Nanobody edits against a RecG C-terminal domain-containing protein

The surface this nanobody covers is formed by a helix near the target's N-terminus, the end of a later helix with its following loop, and the C-terminal strand and tail. It mixes hydrophobic side chains with charged ones. The target is an ATP-dependent DNA helicase RecG C-terminal domain-containing protein from Eubacteriales, possibly just one domain of it. Every structure and binding outcome here is computed, and none is measured.

Target sequence: MISHVTALNIKTVIESFSGEEVFGRKEIKERLGYKDSKAGFLIEKIQEFELIKAVRGQGKGKYCFDI

Starting nanobody: QVQLQESGGGLVQAGGSLRLSCAASGQTLSTYNVGWFRQAPGKEREFVALILRGIDITYYADSVQGRFTISRDNAETTVYLQMNSLKPEDTAVYYCAARRRGIGLGSRKYSYWGQGTQVTVSS

Modelled complex:
């Protein structure tokens, strides 16, 4: 179970990077204006729920949605 | 394969409420994104609401936002659509549908469908 605020933040990330767009912590921070800790926390939660897959050849910590 | 059956439709006065159920058999809905769609006579089937697999993240059509709530039971065998503040414009056959992956709102992306339940909202 996740908080209402966390659910809204995850939804915002999904809507901002939908499809096959590659993103990571940097892209979340730059596009959404989130601080580093919040971006990392959201990626960690999104991974925990198996909503993203790692993208090879784009450097470490790059993903796309797999929902 | 999952099989879906809607229930809970009926006739209700404008401003009233109904709760639709989408019951799964064959397997649970735990690995499926589940959506509700509706189709009024002579109109295209339209998206109503979606709940993601594995997490309580939901999406709603603008026309129902704030009035309808999609949810699922703890056993993940039933998905509900709570419909409040109903309007005559909500009159339609309501369908539940499931897909394994994707959050696309188009009905063509969904693999499994119920047979539909009629909702009629009188003024």
């Amino acid at each position: 179970m996740i908080s209402h605020v966390t659910a809204l933040n995850i939804k915002t990330v999904i809507e901002s990077f939908s499809g096959e767009e590659v993103f990571g912590r940097k892209e979340i921070k730059e596009r959404l204006g989130y601080k580093d800790s919040k971006a990392g926390f959201l990626i960690e939660k999104i991974q925990e729920f198996e909503l993203i897959k790692a993208v090879r050849g784009q450097g470490k910590g790059k993903y796309c949605f797999d929902i | 394969q999952v099989q879906l059956q809607e229930s809970g439709g009926g006739l209700v006065q404008a401003g009233g409420s109904l709760r639709l159920s989408c019951a799964a058999s064959g397997q649970t809905l735990s690995t499926y994104n589940v959506g509700w769609f509706r189709q009024a006579p002579g109109k295209e089937r339209e998206f109503v609401a979606l709940i993601l697999r594995g997490i309580d993240i939901t999406y709603y059509a603008d026309s129902v936002q704030g009035r309808f709530t999609i949810s699922r039971d703890n056993a993940e065998t039933t998905v509900y659509l709570q419909m409040n503040s109903l309007k005559p414009e909500d009159t339609a056959v309501y369908y539940c549908a499931a897909r394994r992956r994707g959050i696309g709102l188009g009905s063509r992306k969904y693999s499994y469908w119920g047979q539909g339940t009629q909702v009629t909202v009188s003024s």

Numbering runs sequentially along each chain, without an antibody scheme, and all edits are to the nanobody. At the start, its CDR2 lies against target Ile2, Ile10, Lys11, Glu15, Phe49 and Glu50, while CDR3 meets target Ile67. This design is the first lead.

Round 1. With p.Ile57Trp in CDR2, the modelled interaction gets stronger. The isoleucine touches target Ile10 and Lys11, whereas tryptophan spans Lys11, Ile14 and Glu15 and hydrogen-bonds to Glu15. An indole, with its broad face and NH donor, plausibly suits this partly greasy, partly charged helix. The pose also shifts: binder Leu52 gains target Leu51, binder Arg53 moves its backbone-directed hydrogen bond from Glu50 to Phe49, Ile55 leaves target Ile2, and Thr58 loses its bond to target Lys11. This becomes the current lead.

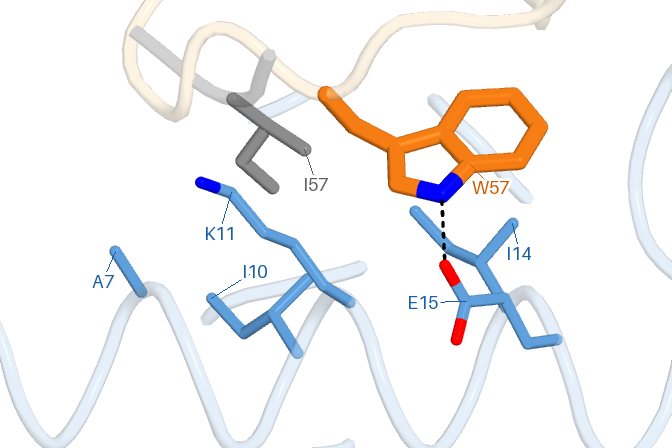
Binder p.Ile57Trp, with the old side chain in gray, the new one in orange, and target Ala7, Ile10, Lys11, Ile14 and Glu15 in blue. In every panel, a dashed line is a polar contact in that particular model; only those that persist from model to model count as bonds in the text.

Round 2. The CDR3 edit p.Gly104Arg brings a predicted loss. The glycine only grazes target Asp66 and Ile67, and the variant cannot be placed reliably. Arginine might seem a match for the aspartate, but the loop may need glycine's small size or backbone freedom. The lead is unchanged.

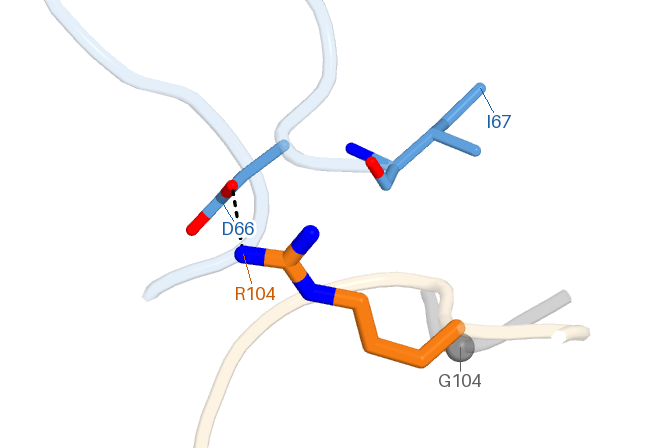
Binder p.Gly104Arg beside target Asp66 and Ile67.

Round 3. After p.Leu52Ser in CDR2, predicted affinity is far lower. The leucine rests against target Leu51, and with serine no dependable pose emerges. A short, polar side chain probably cannot maintain that hydrophobic contact, and Leu52 stays.

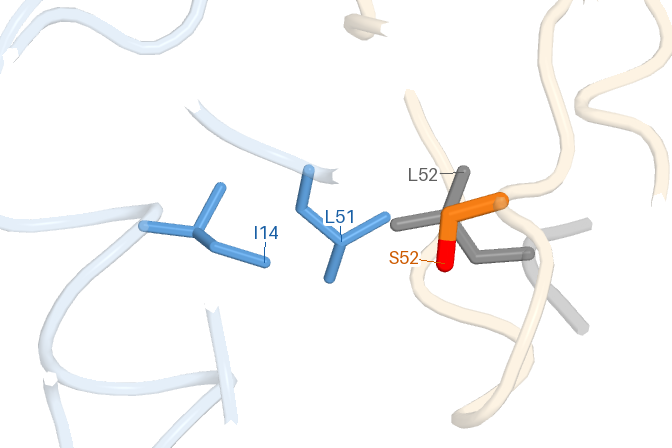
Binder p.Leu52Ser with target Ile14 and Leu51.

Round 4. The edit p.Ser30Arg, in CDR1, is predicted to diminish binding sharply. The serine has no consistent contact with the target, yet the variant's placement becomes uncertain. The contacts do not explain this, and the edit is dropped.

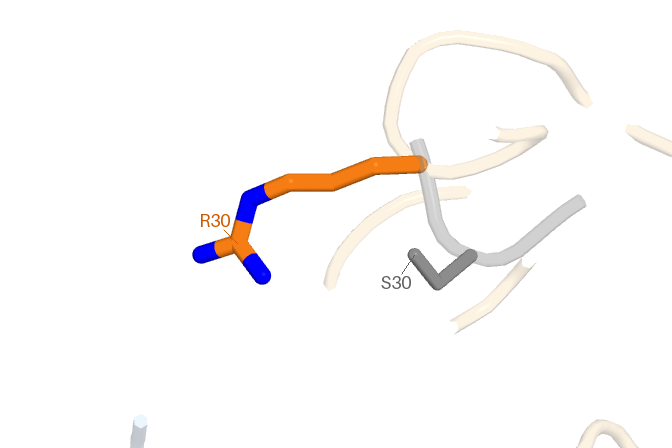
Binder p.Ser30Arg, with no target residue near enough to draw.

Round 5. Combining p.Trp57Ile + p.Arg101Asn gives a large predicted loss. Trp57 supplies helix packing and the hydrogen bond to target Glu15, while Arg101 in CDR3 forms a salt bridge with target Glu50. The variant has neither the indole nor the charge and finds no reliable pose. Their shares of the loss cannot be separated, and both edits are discarded.

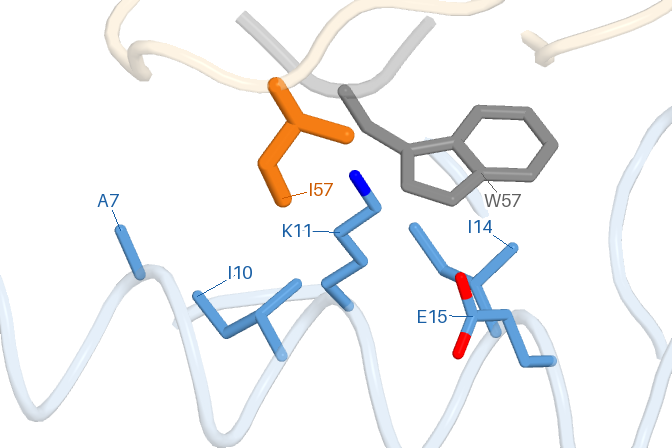
Binder p.Trp57Ile with target Ala7, Ile10, Lys11, Ile14 and Glu15.

Round 6. With p.Ile55Met in CDR2, the design is expected to be a weaker binder. The isoleucine nestles against target Ala7, Ile10 and Phe49, and its backbone hydrogen-bonds to Lys11. Methionine leaves the pose uncertain despite also being hydrophobic, which suggests that this patch prefers a compact, branched shape. Ile55 is retained.

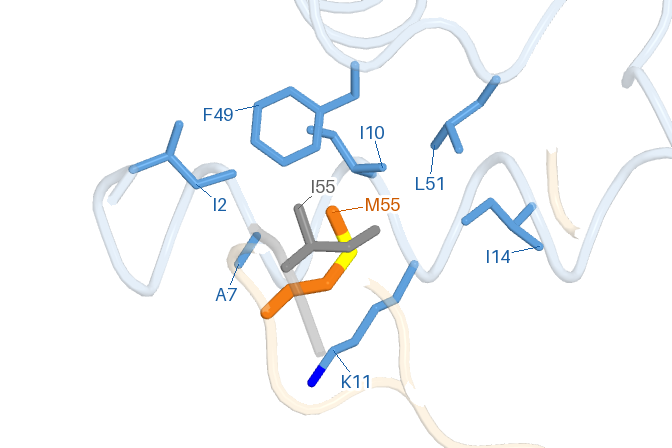
Binder p.Ile55Met among target Ile2, Ala7, Ile10, Lys11, Ile14, Phe49 and Leu51.

Round 7. Making p.Arg53Thr in CDR2 lowers predicted affinity. Arginine lies against target Phe49, hydrogen-bonds to its backbone and forms a salt bridge with Glu50. Threonine keeps no regular contact, presumably because it lacks both the reach and the charge. The current lead keeps Arg53.

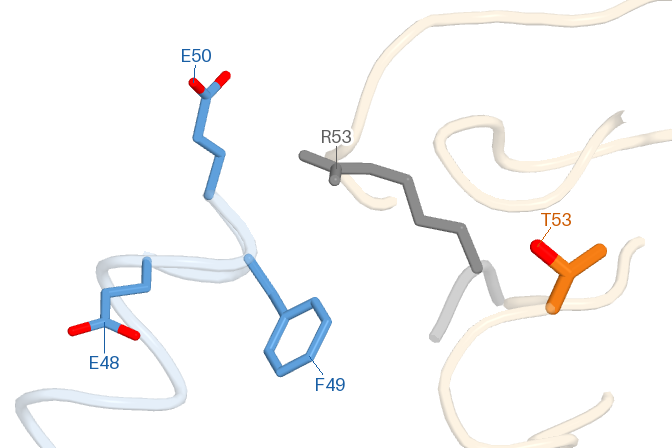
Binder p.Arg53Thr beside target Glu48, Phe49 and Glu50.

Round 8. Under p.Asp56Gln + p.Arg100Trp, the modelled interaction gets much weaker. Asp56 in CDR2 only brushes target Lys11, and Arg100 in CDR3 is similarly marginal at target Phe49 and Glu50. The variant has no trustworthy pose. Each edit removes a charge near an opposite one, which could matter, but the contacts are too faint to settle the cause. Neither is kept.

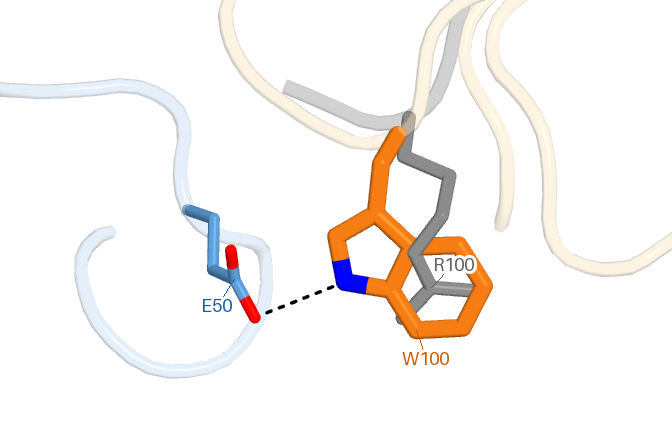
Binder p.Arg100Trp near target Glu50.

Round 9. The pair p.Asp56Ile + p.Lys109Trp is predicted to diminish binding greatly. Besides replacing the aspartate near target Lys11, it removes the CDR3 lysine that forms a salt bridge with target Asp66. No convincing pose results. Losing that bridge is a plausible cause, though neither edit is tested alone, and the lead stands.

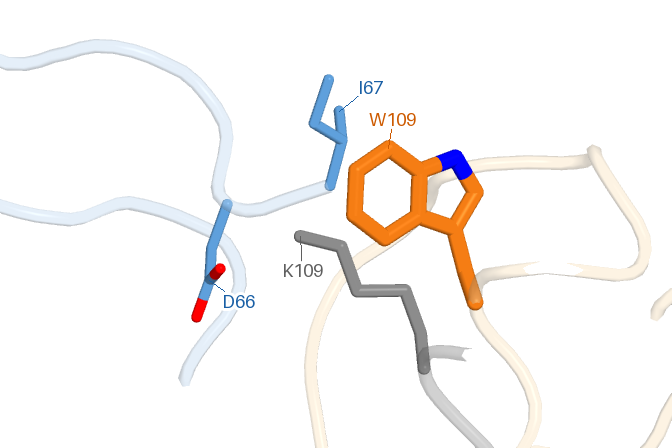
Binder p.Lys109Trp beside target Asp66 and Ile67.

Round 10. For p.Ile103Trp in CDR3, the result is a predicted loss. The isoleucine contacts target Phe65 and Ile67 and shares a main-chain hydrogen bond with Asp66. The tryptophan variant cannot be positioned with confidence, perhaps because the ring is too bulky where the two backbones approach. Ile103 remains.

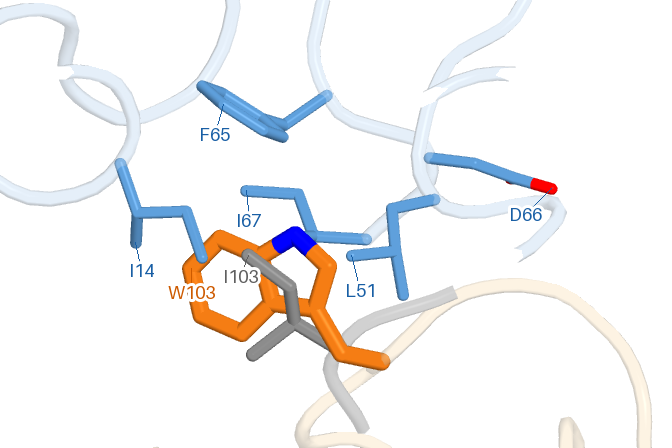
Binder p.Ile103Trp among target Ile14, Leu51, Phe65, Asp66 and Ile67.

Round 11. With p.Trp57Thr, predicted affinity is much lower. The indole that covers target Lys11, Ile14 and Glu15 is gone, and the pose is no longer well defined. Threonine can donate a hydrogen bond but is probably too short to reach Glu15 or cover the helix. Trp57 stays.

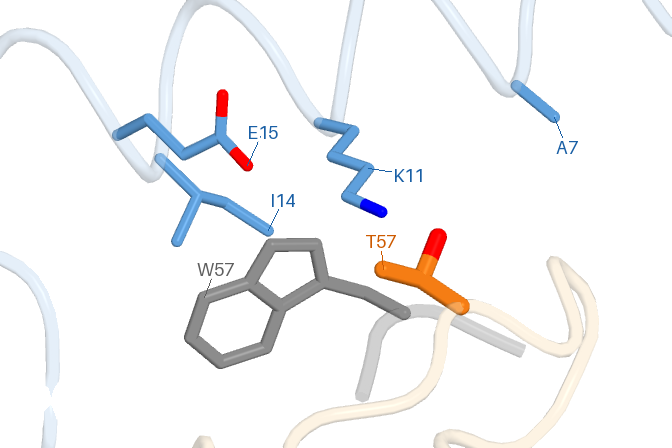
Binder p.Trp57Thr with target Ala7, Lys11, Ile14 and Glu15.

Round 12. The CDR3 edit p.Gly106Thr is predicted to boost binding. Glycine makes no lasting contact here, and threonine only skims target Ile67. So little contact hardly explains the gain, although a less flexible loop might contribute. Thr106 joins Trp57 in the current lead.

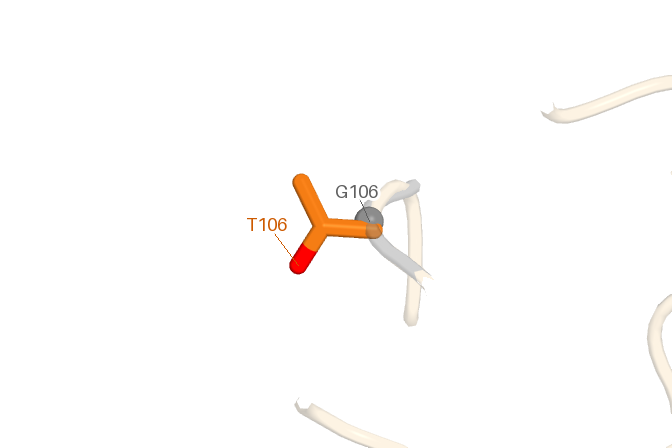
Binder p.Gly106Thr, with no target residue close enough to be shown.

Round 13. Introducing p.Leu52His makes the modelled interaction far weaker. Where leucine sits against target Leu51, histidine makes only glancing contact with Phe49 and Leu51. Binder Arg53 loses its packing and hydrogen bond at target Phe49, and Ile55 loses target Ala7. New contacts from binder Arg99 to Asp66 and binder Ile103 to Ile14 do not compensate. The polar ring seems to unseat CDR2, and the edit is dropped.

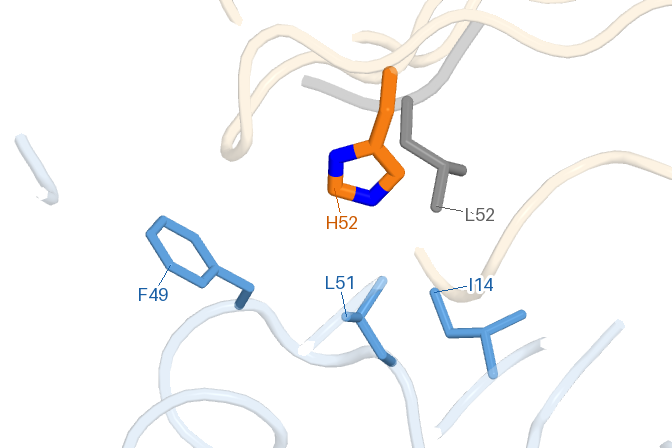
Binder p.Leu52His with target Ile14, Phe49 and Leu51.

Round 14. At the same position, p.Leu52Phe yields a large predicted loss. Phenylalanine offers target Leu51 a hydrophobic partner, yet gives no dependable pose. Together with serine and histidine, this suggests that the site needs leucine's size and shape as well as its nonpolar character. The lead is unchanged.

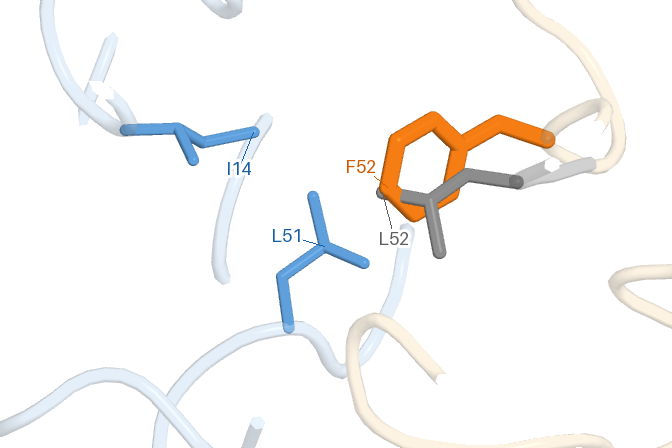
Binder p.Leu52Phe with target Ile14 and Leu51.

Round 15. With p.Arg99Gly + p.Leu105Tyr, both in CDR3, the design is expected to be a much stronger binder. Arg99 is only marginally in touch with target Asp66, and glycine has no stable contact. Tyr105 lies against target Ile67 as leucine does, but without its main-chain hydrogen bond. Binder Lys109 gains packing against Asp66, while Ile103 releases Ile67. The loop may settle better around the target's tail, but these small changes explain the gain poorly, and neither edit can be credited alone. Both enter the current lead.

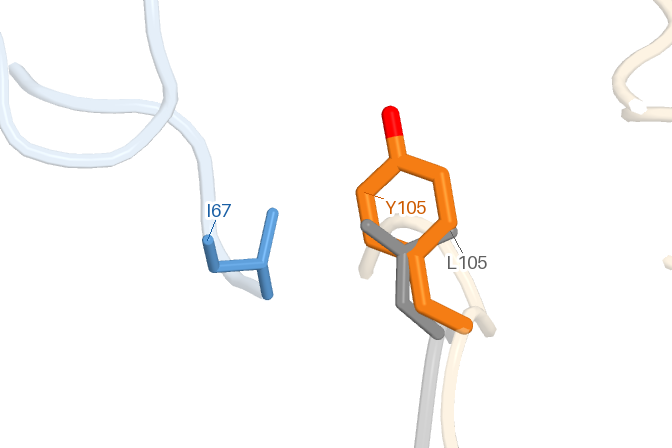
Binder p.Leu105Tyr beside target Ile67.

Round 16. After p.Ile103Phe + p.Lys109Leu, predicted affinity falls steeply. In the lead, Ile103 touches target Phe65 and bonds to the Asp66 backbone, while Lys109 lies along target Asp66 and Ile67 and forms a salt bridge with Asp66. The variant's pose is unresolved. Aromatic bulk at 103, the missing charge at 109, or both may be responsible, in line with rounds 9 and 10. Neither edit is carried forward.

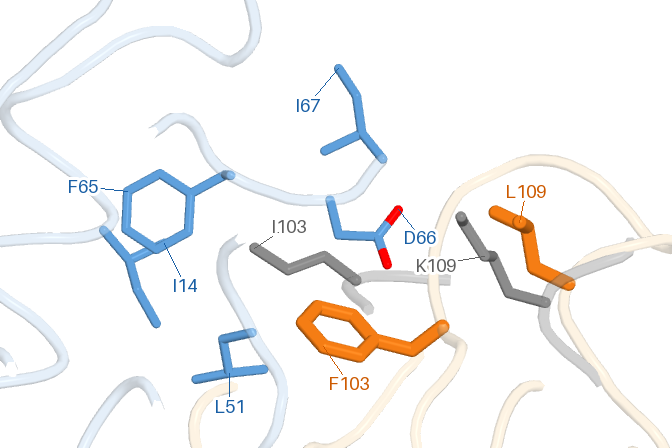
Binder p.Ile103Phe + p.Lys109Leu, laid onto the earlier design's pose, with target Ile14, Leu51, Phe65, Asp66 and Ile67.

Round 17. On its own, p.Trp57Ile makes the modelled interaction much weaker. Isoleucine returns to target Ile10 and Lys11, giving up Ile14 and Glu15. Binder Ile55 regains target Ile2 and Tyr105 bonds to the Ile67 backbone, but Ile55 loses its hydrogen bond to Lys11 and binder Arg101 its salt bridge to Glu50. The indole thus appears to steady contacts beyond its own, and it is retained.

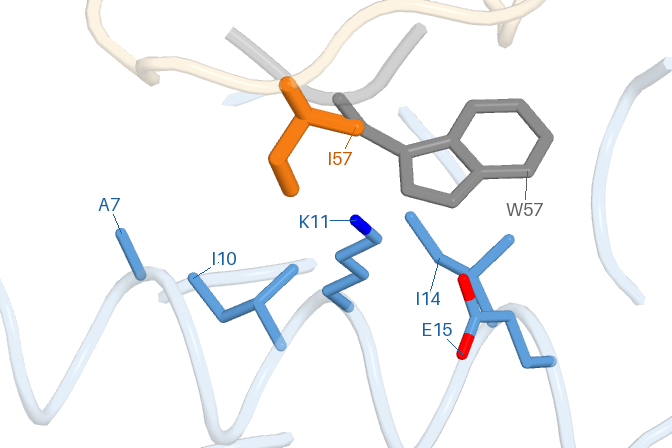
Binder p.Trp57Ile against target Ala7, Ile10, Lys11, Ile14 and Glu15.

Round 18. The edit p.Ile55Tyr is predicted to diminish binding heavily. Tyrosine keeps target Ala7, reaches Ile2 and hydrogen-bonds to His4, but gives up Ile10, Phe49 and the bond to Lys11. The pose shifts, taking binder Trp57 away from target Glu15 and toward Ile2, Ala7 and Ile10. Like methionine, the longer side chain probably fits this patch poorly, and its new contacts do not make up for those displaced. Ile55 stays.

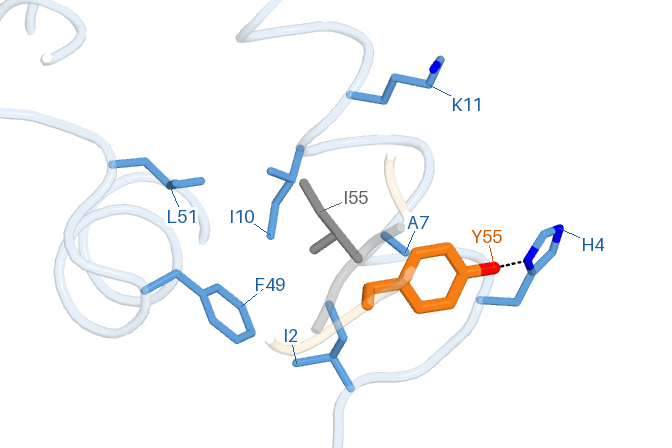
Binder p.Ile55Tyr among target Ile2, His4, Ala7, Ile10, Lys11, Phe49 and Leu51.

The best design overall is the lead from round 15, carrying p.Ile57Trp + p.Arg99Gly + p.Leu105Tyr + p.Gly106Thr. Its interface is modelled with confidence, and its predicted affinity is far higher than that of the start.

Final nanobody: QVQLQESGGGLVQAGGSLRLSCAASGQTLSTYNVGWFRQAPGKEREFVALILRGIDWTYYADSVQGRFTISRDNAETTVYLQMNSLKPEDTAVYYCAAGRRGIGYTSRKYSYWGQGTQVTVSS

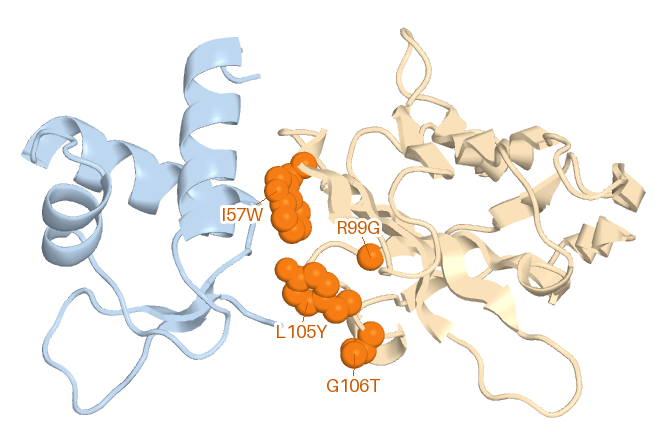
The whole final complex, with the target in pale blue, the binder in pale orange and the side chains that differ from the start as orange spheres.

Against this target, the predictions favor a CDR2 that fits the helical surface closely. They call for tryptophan at binder position 57, covering target Lys11, Ile14 and Glu15 and hydrogen-bonding to Glu15. Beside it they favor branched aliphatic side chains, with Ile55 against target Ala7, Ile10 and Phe49, and Leu52 against target Leu51.

The target's acidic residues pair with long, positive side chains: binder Arg53 and Arg101 at Glu50, and binder Lys109 at Asp66. Only Arg53 is tested alone. CDR3 also makes main-chain hydrogen bonds, from Gly102 to target Glu50 and from Ile103 to target Asp66, with Ile103 resting on Phe65 and Tyr105 on Ile67. Thr106 is favored, as are Gly99 and Tyr105 as a pair, for reasons the contacts leave unclear.

The predictions argue against shrinking binder positions 53 or 57, lengthening 55, putting polar or aromatic residues at 52, and adding aromatic bulk at 103. They also disfavor arginine at 30 or 104, and every paired edit tried that removes a charge at 56, 100, 101 or 109.